Researcher: How does an antibody grip a mostly helical surface where small side chains lie among charged and polar ones? The target is a Streptomyces NERD domain-containing protein: MPAPGETLVRVTRSGGFAGETHTLVVQGDGSWSRLDAKAGPEGAGKLSEQGLAALRTALREADFARLPGIATGGPTIYDGFFYTFVHGGYEVAGEQESLPPALVRVVDALPPFTQD

The starting antibody Fv, numbered sequentially along each chain, is: VH: DVQLQESGPSLVKPSQTLSLTCSVTGDSITDDFWSWIRKFPGNRLEYMGFVGQSGGTDYNPSLKSRISITRDTSKNQYYLDLNSVTTEDTATYYCANLLLDYWGQGTLVTVSA VL: DIVLTQSPATLSVTPGNSVSLSCRASQSVDYDLHWYQQKSHESPRLLIKYASTLESGIPSRFSGSGSGTDFTLSINSVETEDFGMYFCQQSATFNPTFGGGTKLEIK

A model of the two together, with the target as the first chain:
């Protein structure tokens, strides 16, 4: 488990209907920041204990060292999202429909990429 | 002070759907993770799955073809549906949060012809 | 699935003595191992989370240790209210599993 000030995961989501980029940075204690495309702050908060547990389980199951750096092969979706995940010194990126199930679970355990 | 309470039938016939409700008080279910667990005769515990924030679910692979966990945030309730039950589904069913530190009192469901 | 094997299946003890309960995992769960007590007609009660962290409200005579695949629950100076079933549970995956339990009974 990373120390309270250490980054657990950084996830950038880009694209979508609006073409926007947002980054979530989650620390080892579950505190998080949301950043815009220029790395400007948009929000902050803290995951519940259950949310942090779900996120850590998803990251462990994903086993980033064994993932391809770019997930491909899923259907192309008009206005879909593209994701970049940084965890444990590894970087994995992919289109929304190409993400392996464990990375989908990572996204599902994160706070929202946009307000509301 | 989170409290969970199971409700539903105590007897279900084979091949039918077992449907249970968990009523949660003391906290909103909307932004959290909620589980179902069962205990068979002989003290074997089995985690069944959860529903989390945004309505996403994750199920025990052995049950994945038969199980559905859903929620109604306006009633602050979540639900278990287990299809095509057999006598082997006889168990005490518990609702709980994801971390399993808050449990309902449990409800015995018997599957019998 | 990660199989958790608890031993012994039954442990008889005279109140006042100390005991240790074992849980072994079929693969590493790091420290994602938790201990529960269940008495007759009650719901499970969390005692120890993450191998060694005592849950709020649990007496300090309970303690946990271990990591990886081997874990121990210790009860110092067993009291009469401690008799019942004890289960370990892993949360290292989205398919959590429980051990088969150890029954702690009066000698």
């Amino acid at each position: 488990m990373p120390a309270p000030g250490e980054t657990l995961v950084r996830v950038t989501r880009s694209g979508g209907f609006a073409g926007e980029t947002h980054t979530l940075v989650v620390q080892g204690d579950g505190s998080w920041s949301r950043l815009d495309a220029k790395a400007g702050p948009e929000g902050a908060g803290k995951l519940s204990e259950q949310g942090l547990a779900a996120l850590r389980t998803a990251l462990r199951e994903a086993d980033f060292a064994r993932l391809p750096g770019i997930a491909t092969g899923g259907p192309t979706i008009y206005d879909g999202f593209f994701y970049t995940f940084v965890h444990g010194g590894y970087e994995v990126a992919g289109e929304q429909e190409s993400l392996p199930p464990a990375l989908v679970r990572v996204v599902d355990a994160l706070p929202p990429f946009t307000q509301d | 002070d989170v409290q969970l309470q199971e409700s539903g039938p105590s007897l279900v016939k084979p091949s039918q759907t077992l449907s249970l409700t968990c009523s949660v008080t003391g906290d909103s279910i909307t932004d959290d993770f909620w589980s179902w667990i069962r205990k068979f005769p002989g003290n074997r515990l089995e985690y069944m799955g959860f529903v989390g924030q945004s309505g996403g679910t994750d199920y025990n692979p052995s049950l994945k073809s038969r199980i559905s966990i859903t929620r109604d945030t306006s009633k602050n309730q979540y639900y278990l549906d287990l299809n095509s039950v057999t006598t082997e589904d006889t168990a005490t069913y518990y609702c709980a949060n994801l971390l399993l530190d808050y449990w309902g009192q449990g409800t015995l469901v018997t599957v019998s012809a | 699935d990660i199989v958790l094997t608890q031993s012994p299946a039954t442990l008889s003890v005279t109140p006042g003595n100390s005991v240790s309960l074992s849980c072994r995992a079929s693969q590493s769960v790091d420290y994602d191992l938790h201990w529960y007590q269940q008495k007759s007609h009650e719901s499970p009660r969390l005692l120890i989370k993450y191998a060694s962290t005592l849950e709020s409200g649990i007496p300090s005579r309970f303690s946990g240790s271990g990591s990886g695949t081997d874990f121990t629950l210790s009860i110092n100076s067993v009291e009469t209210e401690d008799f019942g079933m004890y289960f370990c549970q892993q949360s290292a995956t989205f398919n959590p599993t429980f051990g088969g339990g150890t029954k702690l009974e009066i000698k």

Modeller: Initially, heavy-chain D32, F33 and positions 97 to 99 surround target Q50, while light-chain F94 lies against target A54, T57, A58 and R105. All structures and outcomes here are computed from predicted interfaces, not measured.

Researcher: Is it favourable to combine heavy-chain D to R at position 32 and Q to S at 53 with light-chain F to L at 94?

Modeller: No, it is predicted to be very unfavourable. The original residues hydrogen-bond to target Q50, the backbone of D108 to L110, and E61, respectively. The variant has no reliable pose to explain the loss.

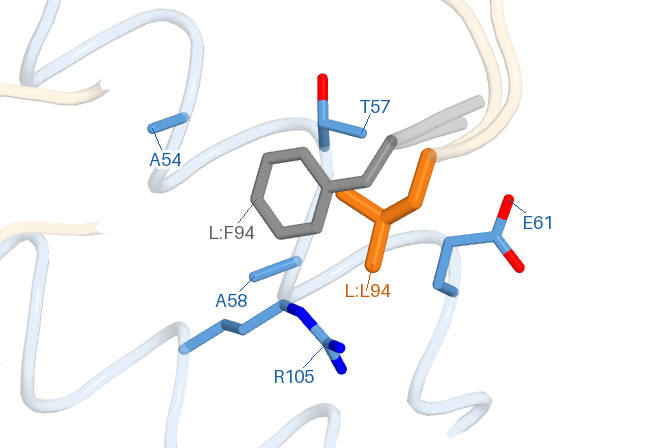
Light-chain F to L at 94 near target A54, T57, E61 and R105, with the old side chain gray, the new orange and the target blue. In every panel, a dashed line is a polar contact in that particular model; some don't hold up in repeat predictions, and the text doesn't count them.

Researcher: Is light-chain A to F at position 92 worse than the parent sequence?

Modeller: No, predicted binding is better, so this becomes the parent sequence. Alanine only grazes the target, whereas phenylalanine rests against target R60 and hydrogen-bonds to it through its backbone. The ring probably suits arginine's long, flat-ended side chain.

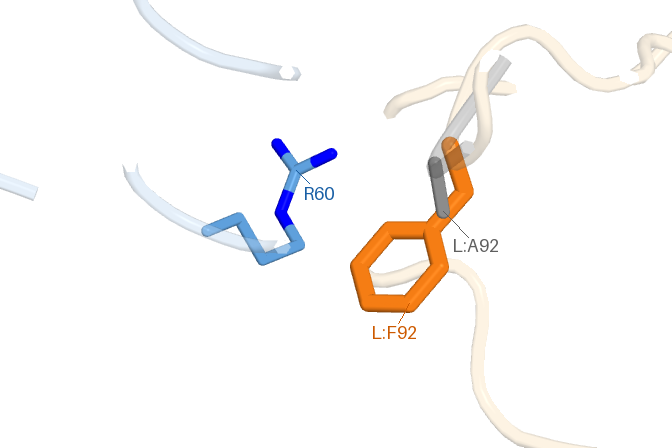
Light-chain A to F at 92, beside target R60.

Researcher: Would light-chain D to E at position 30, F to H at 94 and P to K at 96 alter binding?

Modeller: Yes, modelled binding is stronger, and all three carry forward. Histidine keeps the backbone bond to target E61 and adds hydrogen bonds to E61 and R105, so a polar ring may suit this charged patch. Positions 30 and 96 make no consistent contact in parent or variant, but the step isolates no replacement.

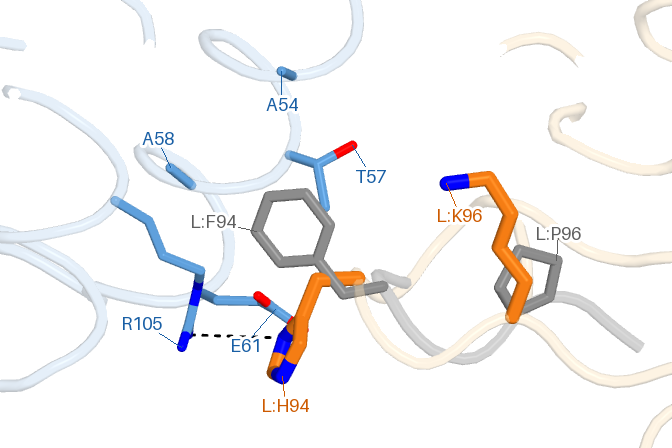
Light-chain F to H at 94 and P to K at 96, with target E61 and R105.

Researcher: Does light-chain F to V at position 92 raise, lower or preserve binding?

Modeller: It lowers predicted binding sharply. Valine still touches target R60, but the backbone hydrogen bond disappears and contacts elsewhere rearrange. A short, branched side chain may support this loop less well.

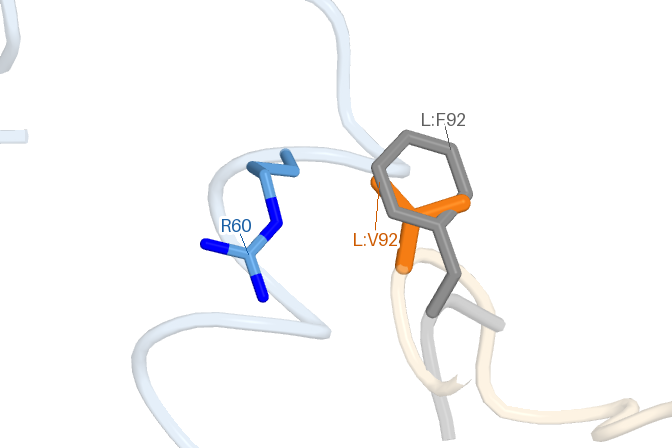
Light-chain F to V at 92, beside target R60.

Researcher: Would ordering heavy-chain D to M at position 32 and L to N at 99, with light-chain D to S at 32, give me a better binder?

Modeller: No, a far worse one is expected, with no dependable pose. In the parent sequence, heavy-chain D32 hydrogen-bonds to target S48 and Q50, heavy-chain L99 lies against E49 and Q50, and light-chain D32 forms a salt bridge with R60. All are put at risk together.

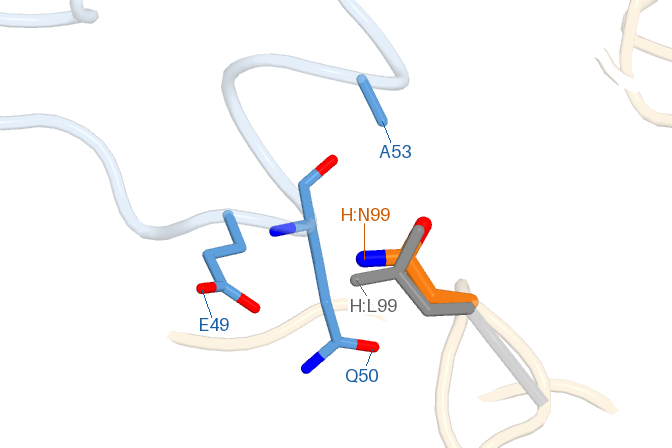
Heavy-chain L to N at 99, overlaid on the parent pose, with target E49, Q50 and A53.

Researcher: Are heavy-chain Q to S at position 53 and S to P at 54, with light-chain Y to R at 50, favourable?

Modeller: No, the prediction is strongly unfavourable. The shorter serine loses glutamine's hydrogen bonds to the target backbone at A109 and L110, and the antibody shifts. The other two positions have little or no contact either way, though they could act indirectly.

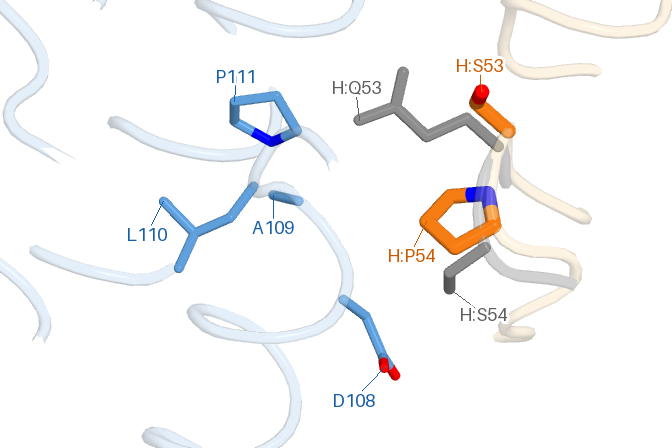
Heavy-chain Q to S at 53 and S to P at 54, with target D108 to P111.

Researcher: Is heavy-chain L to P at position 99 worse than the parent sequence?

Modeller: Yes, far worse in the prediction, which finds no convincing pose. Leucine contacts target E49 and Q50, and its backbone hydrogen-bonds to Q50. Proline lacks an amide hydrogen and constrains the backbone, which plausibly disrupts this arrangement.

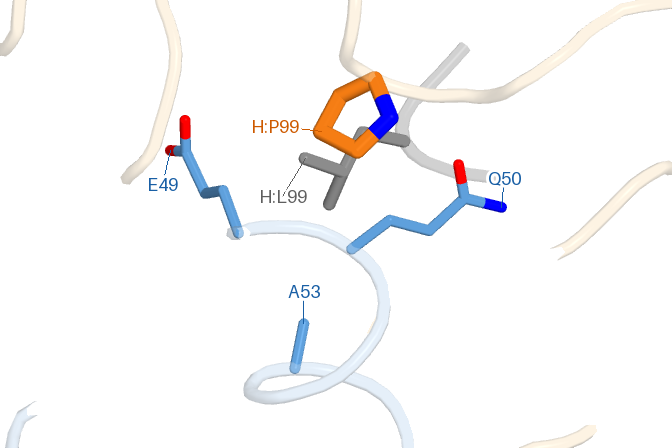
Heavy-chain L to P at 99, with target E49, Q50 and A53.

Researcher: Would heavy-chain D to Y at position 32 bind any differently?

Modeller: Yes, it is predicted to bind more weakly. Tyrosine touches target S48 and Q50 without aspartate's hydrogen bonds. Heavy-chain N97 and L99 also lose their bonds to Q50, although F33 gains one. The bulky ring seems to disturb the polar network.

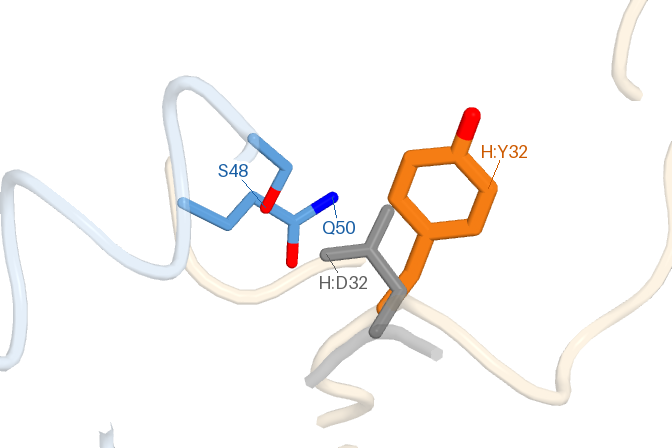
Heavy-chain D to Y at 32, beside target S48 and Q50.

Researcher: Do heavy-chain F to L at position 33, S to G at 54 and N to L at 97 raise, lower or preserve binding?

Modeller: They lower computed binding. Position 33 keeps target Q50 but loses G51 and A54, small residues that a broad ring may cover better. Leucine at 97 gives up asparagine's hydrogen bond to Q50, while 54 still just brushes target D108. Their shares cannot be separated.

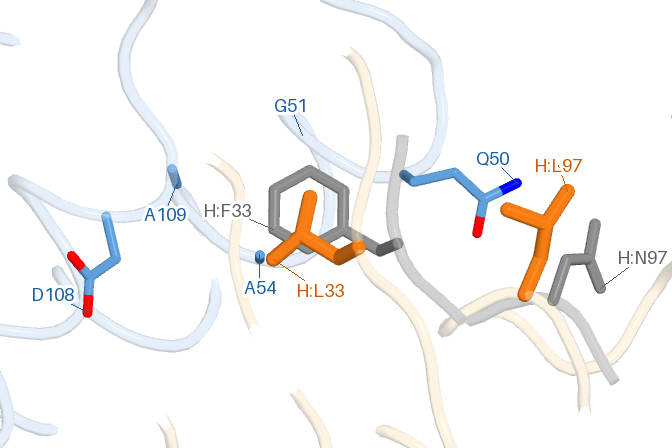
Heavy-chain F to L at 33 and N to L at 97, with target Q50, G51 and A54.

Researcher: Would I get a better binder from heavy-chain F to Y at position 33 and S to D at 54, with light-chain T to R at 93?

Modeller: No, a much worse one is predicted. The pose moves, and tyrosine retains target A54 but loses Q50 and G51. The aspartate finds no stable contact, perhaps repelled by target D108, although the arginine settles against target E61.

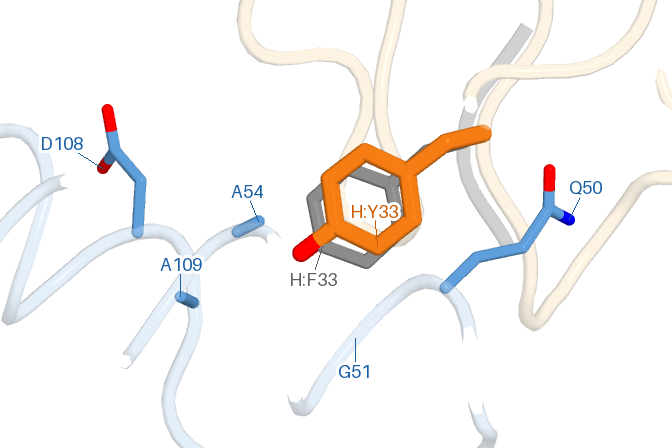
Heavy-chain F to Y at 33, with target Q50, G51 and A54.

Researcher: Are heavy-chain Q to I at position 53 and G to A at 56, with light-chain D to E at 32, favourable?

Modeller: Yes, they are predicted to be favourable and join the parent sequence. Isoleucine forfeits the hydrogen bonds to the target's A109 and L110 backbone, alanine rests against target D108 where glycine hardly reaches, and glutamate keeps the salt bridge to target R60. Added packing or a longer acidic side chain may compensate, but neither is isolated.

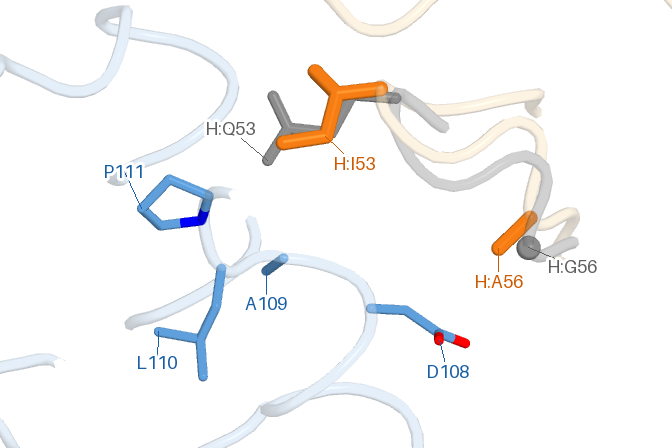
Heavy-chain Q to I at 53 and G to A at 56, with target D108 to P111.

Researcher: Is heavy-chain D to H at position 32, with light-chain S to W at 91 and T to W at 93, worse than that parent sequence?

Modeller: Yes, far worse as modelled, with no trustworthy pose. The step removes the aspartate bonded to target S48, and two tryptophans may not fit where small residues skim target T57.

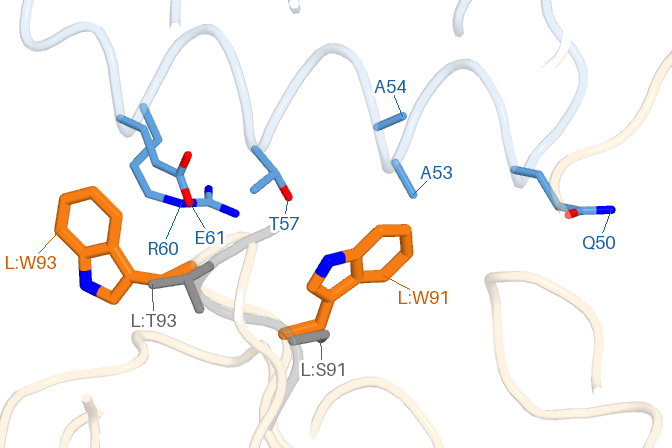
Light-chain S to W at 91 and T to W at 93, with target T57, R60 and E61.

Researcher: Would heavy-chain L to E at position 99 make any difference?

Modeller: Yes, predicted binding is much weaker, and the pose is uncertain. Leucine lies against target E49, so glutamate would probably bring like charges together.

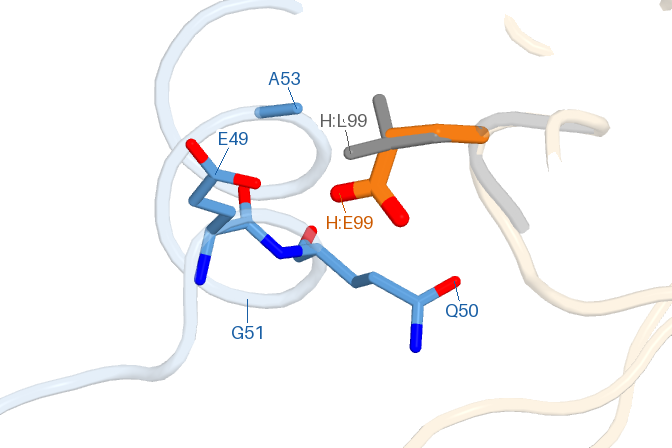
Heavy-chain L to E at 99, overlaid on the parent pose, with target E49 and Q50.

Researcher: Does heavy-chain L to R at position 98 raise, lower or preserve binding?

Modeller: It greatly lowers predicted binding, leaving no reliable pose. Leucine nestles against target Q50 and A54, with a backbone bond to Q50. A long, charged side chain is probably hard to accommodate there.

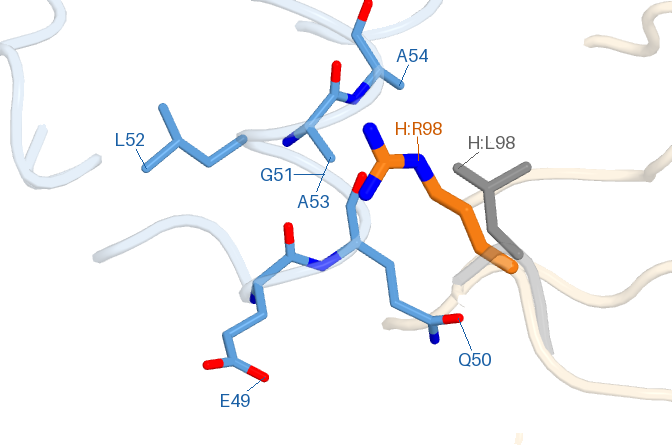
Heavy-chain L to R at 98, overlaid on the parent pose, with target Q50 and A54.

Researcher: Would ordering heavy-chain D to Q at position 32 and I to H at 53, with light-chain H to D at 94, improve my binder?

Modeller: No, it is expected to be far worse, and cannot be placed confidently. Light-chain H94 bonds to target E61 and R105, and aspartate there might repel E61. Replacing heavy-chain D32 also risks its bond to target S48, while I53 has little contact to lose.

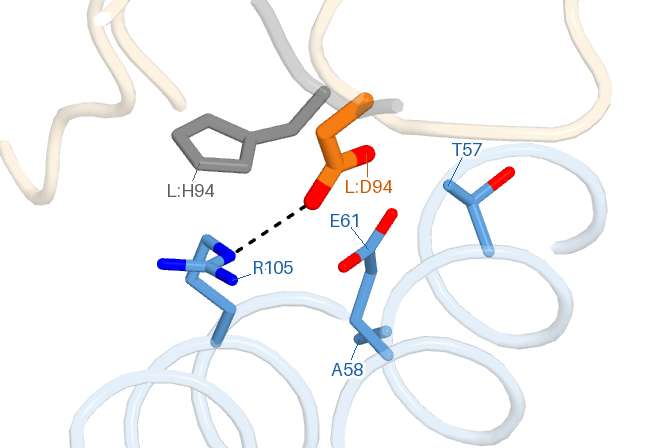
Light-chain H to D at 94, with target E61 and R105.

Researcher: Are heavy-chain D to Q at position 32 and I to S at 53, with light-chain H to P at 94, favourable?

Modeller: No, they are computed to be highly unfavourable, again without a credible pose. Proline cannot reproduce histidine's hydrogen bond to target R105, but this step shares heavy-chain Q32 with the previous one, so the cause remains open.

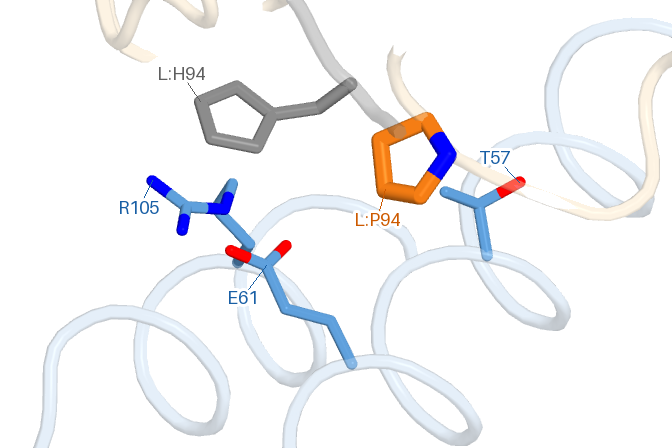
Light-chain H to P at 94, with target T57, E61 and R105.

Researcher: Which design is best overall?

Modeller: The one carrying heavy-chain I53 and A56 with light-chain E30, E32, F92, H94 and K96. Its interface is confidently modelled, and its predicted binding is far better than at the start: VH: DVQLQESGPSLVKPSQTLSLTCSVTGDSITDDFWSWIRKFPGNRLEYMGFVGISGATDYNPSLKSRISITRDTSKNQYYLDLNSVTTEDTATYYCANLLLDYWGQGTLVTVSA VL: DIVLTQSPATLSVTPGNSVSLSCRASQSVEYELHWYQQKSHESPRLLIKYASTLESGIPSRFSGSGSGTDFTLSINSVETEDFGMYFCQQSFTHNKTFGGGTKLEIK

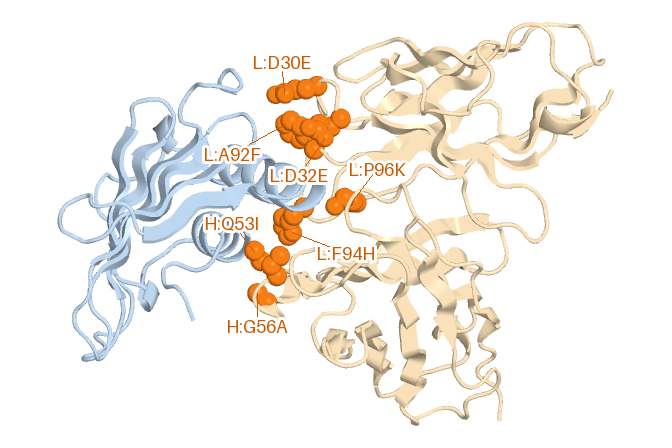
The final complex, with the target pale blue, the binder pale orange and changed side chains as orange spheres.

Researcher: What does this target want from a binder?

Modeller: The predictions favour surrounding target Q50 with short hydrogen-bonding side chains at heavy-chain 32 and 97, phenylalanine at 33, and leucines at 98 and 99 that supply packing and backbone bonds. On the light-chain side, they favour an aromatic ring at 92 against target R60. An acidic light-chain 32 for R60, histidine at light-chain 94 for E61 and R105, and alanine at heavy-chain 56 against D108 also appear suitable, though only combined steps support them.

They disfavour charge at heavy-chain 98 or 99, proline at 99, and valine at light-chain 92. Every variant replacing heavy-chain D32 also fares worse, although only tyrosine is tried alone.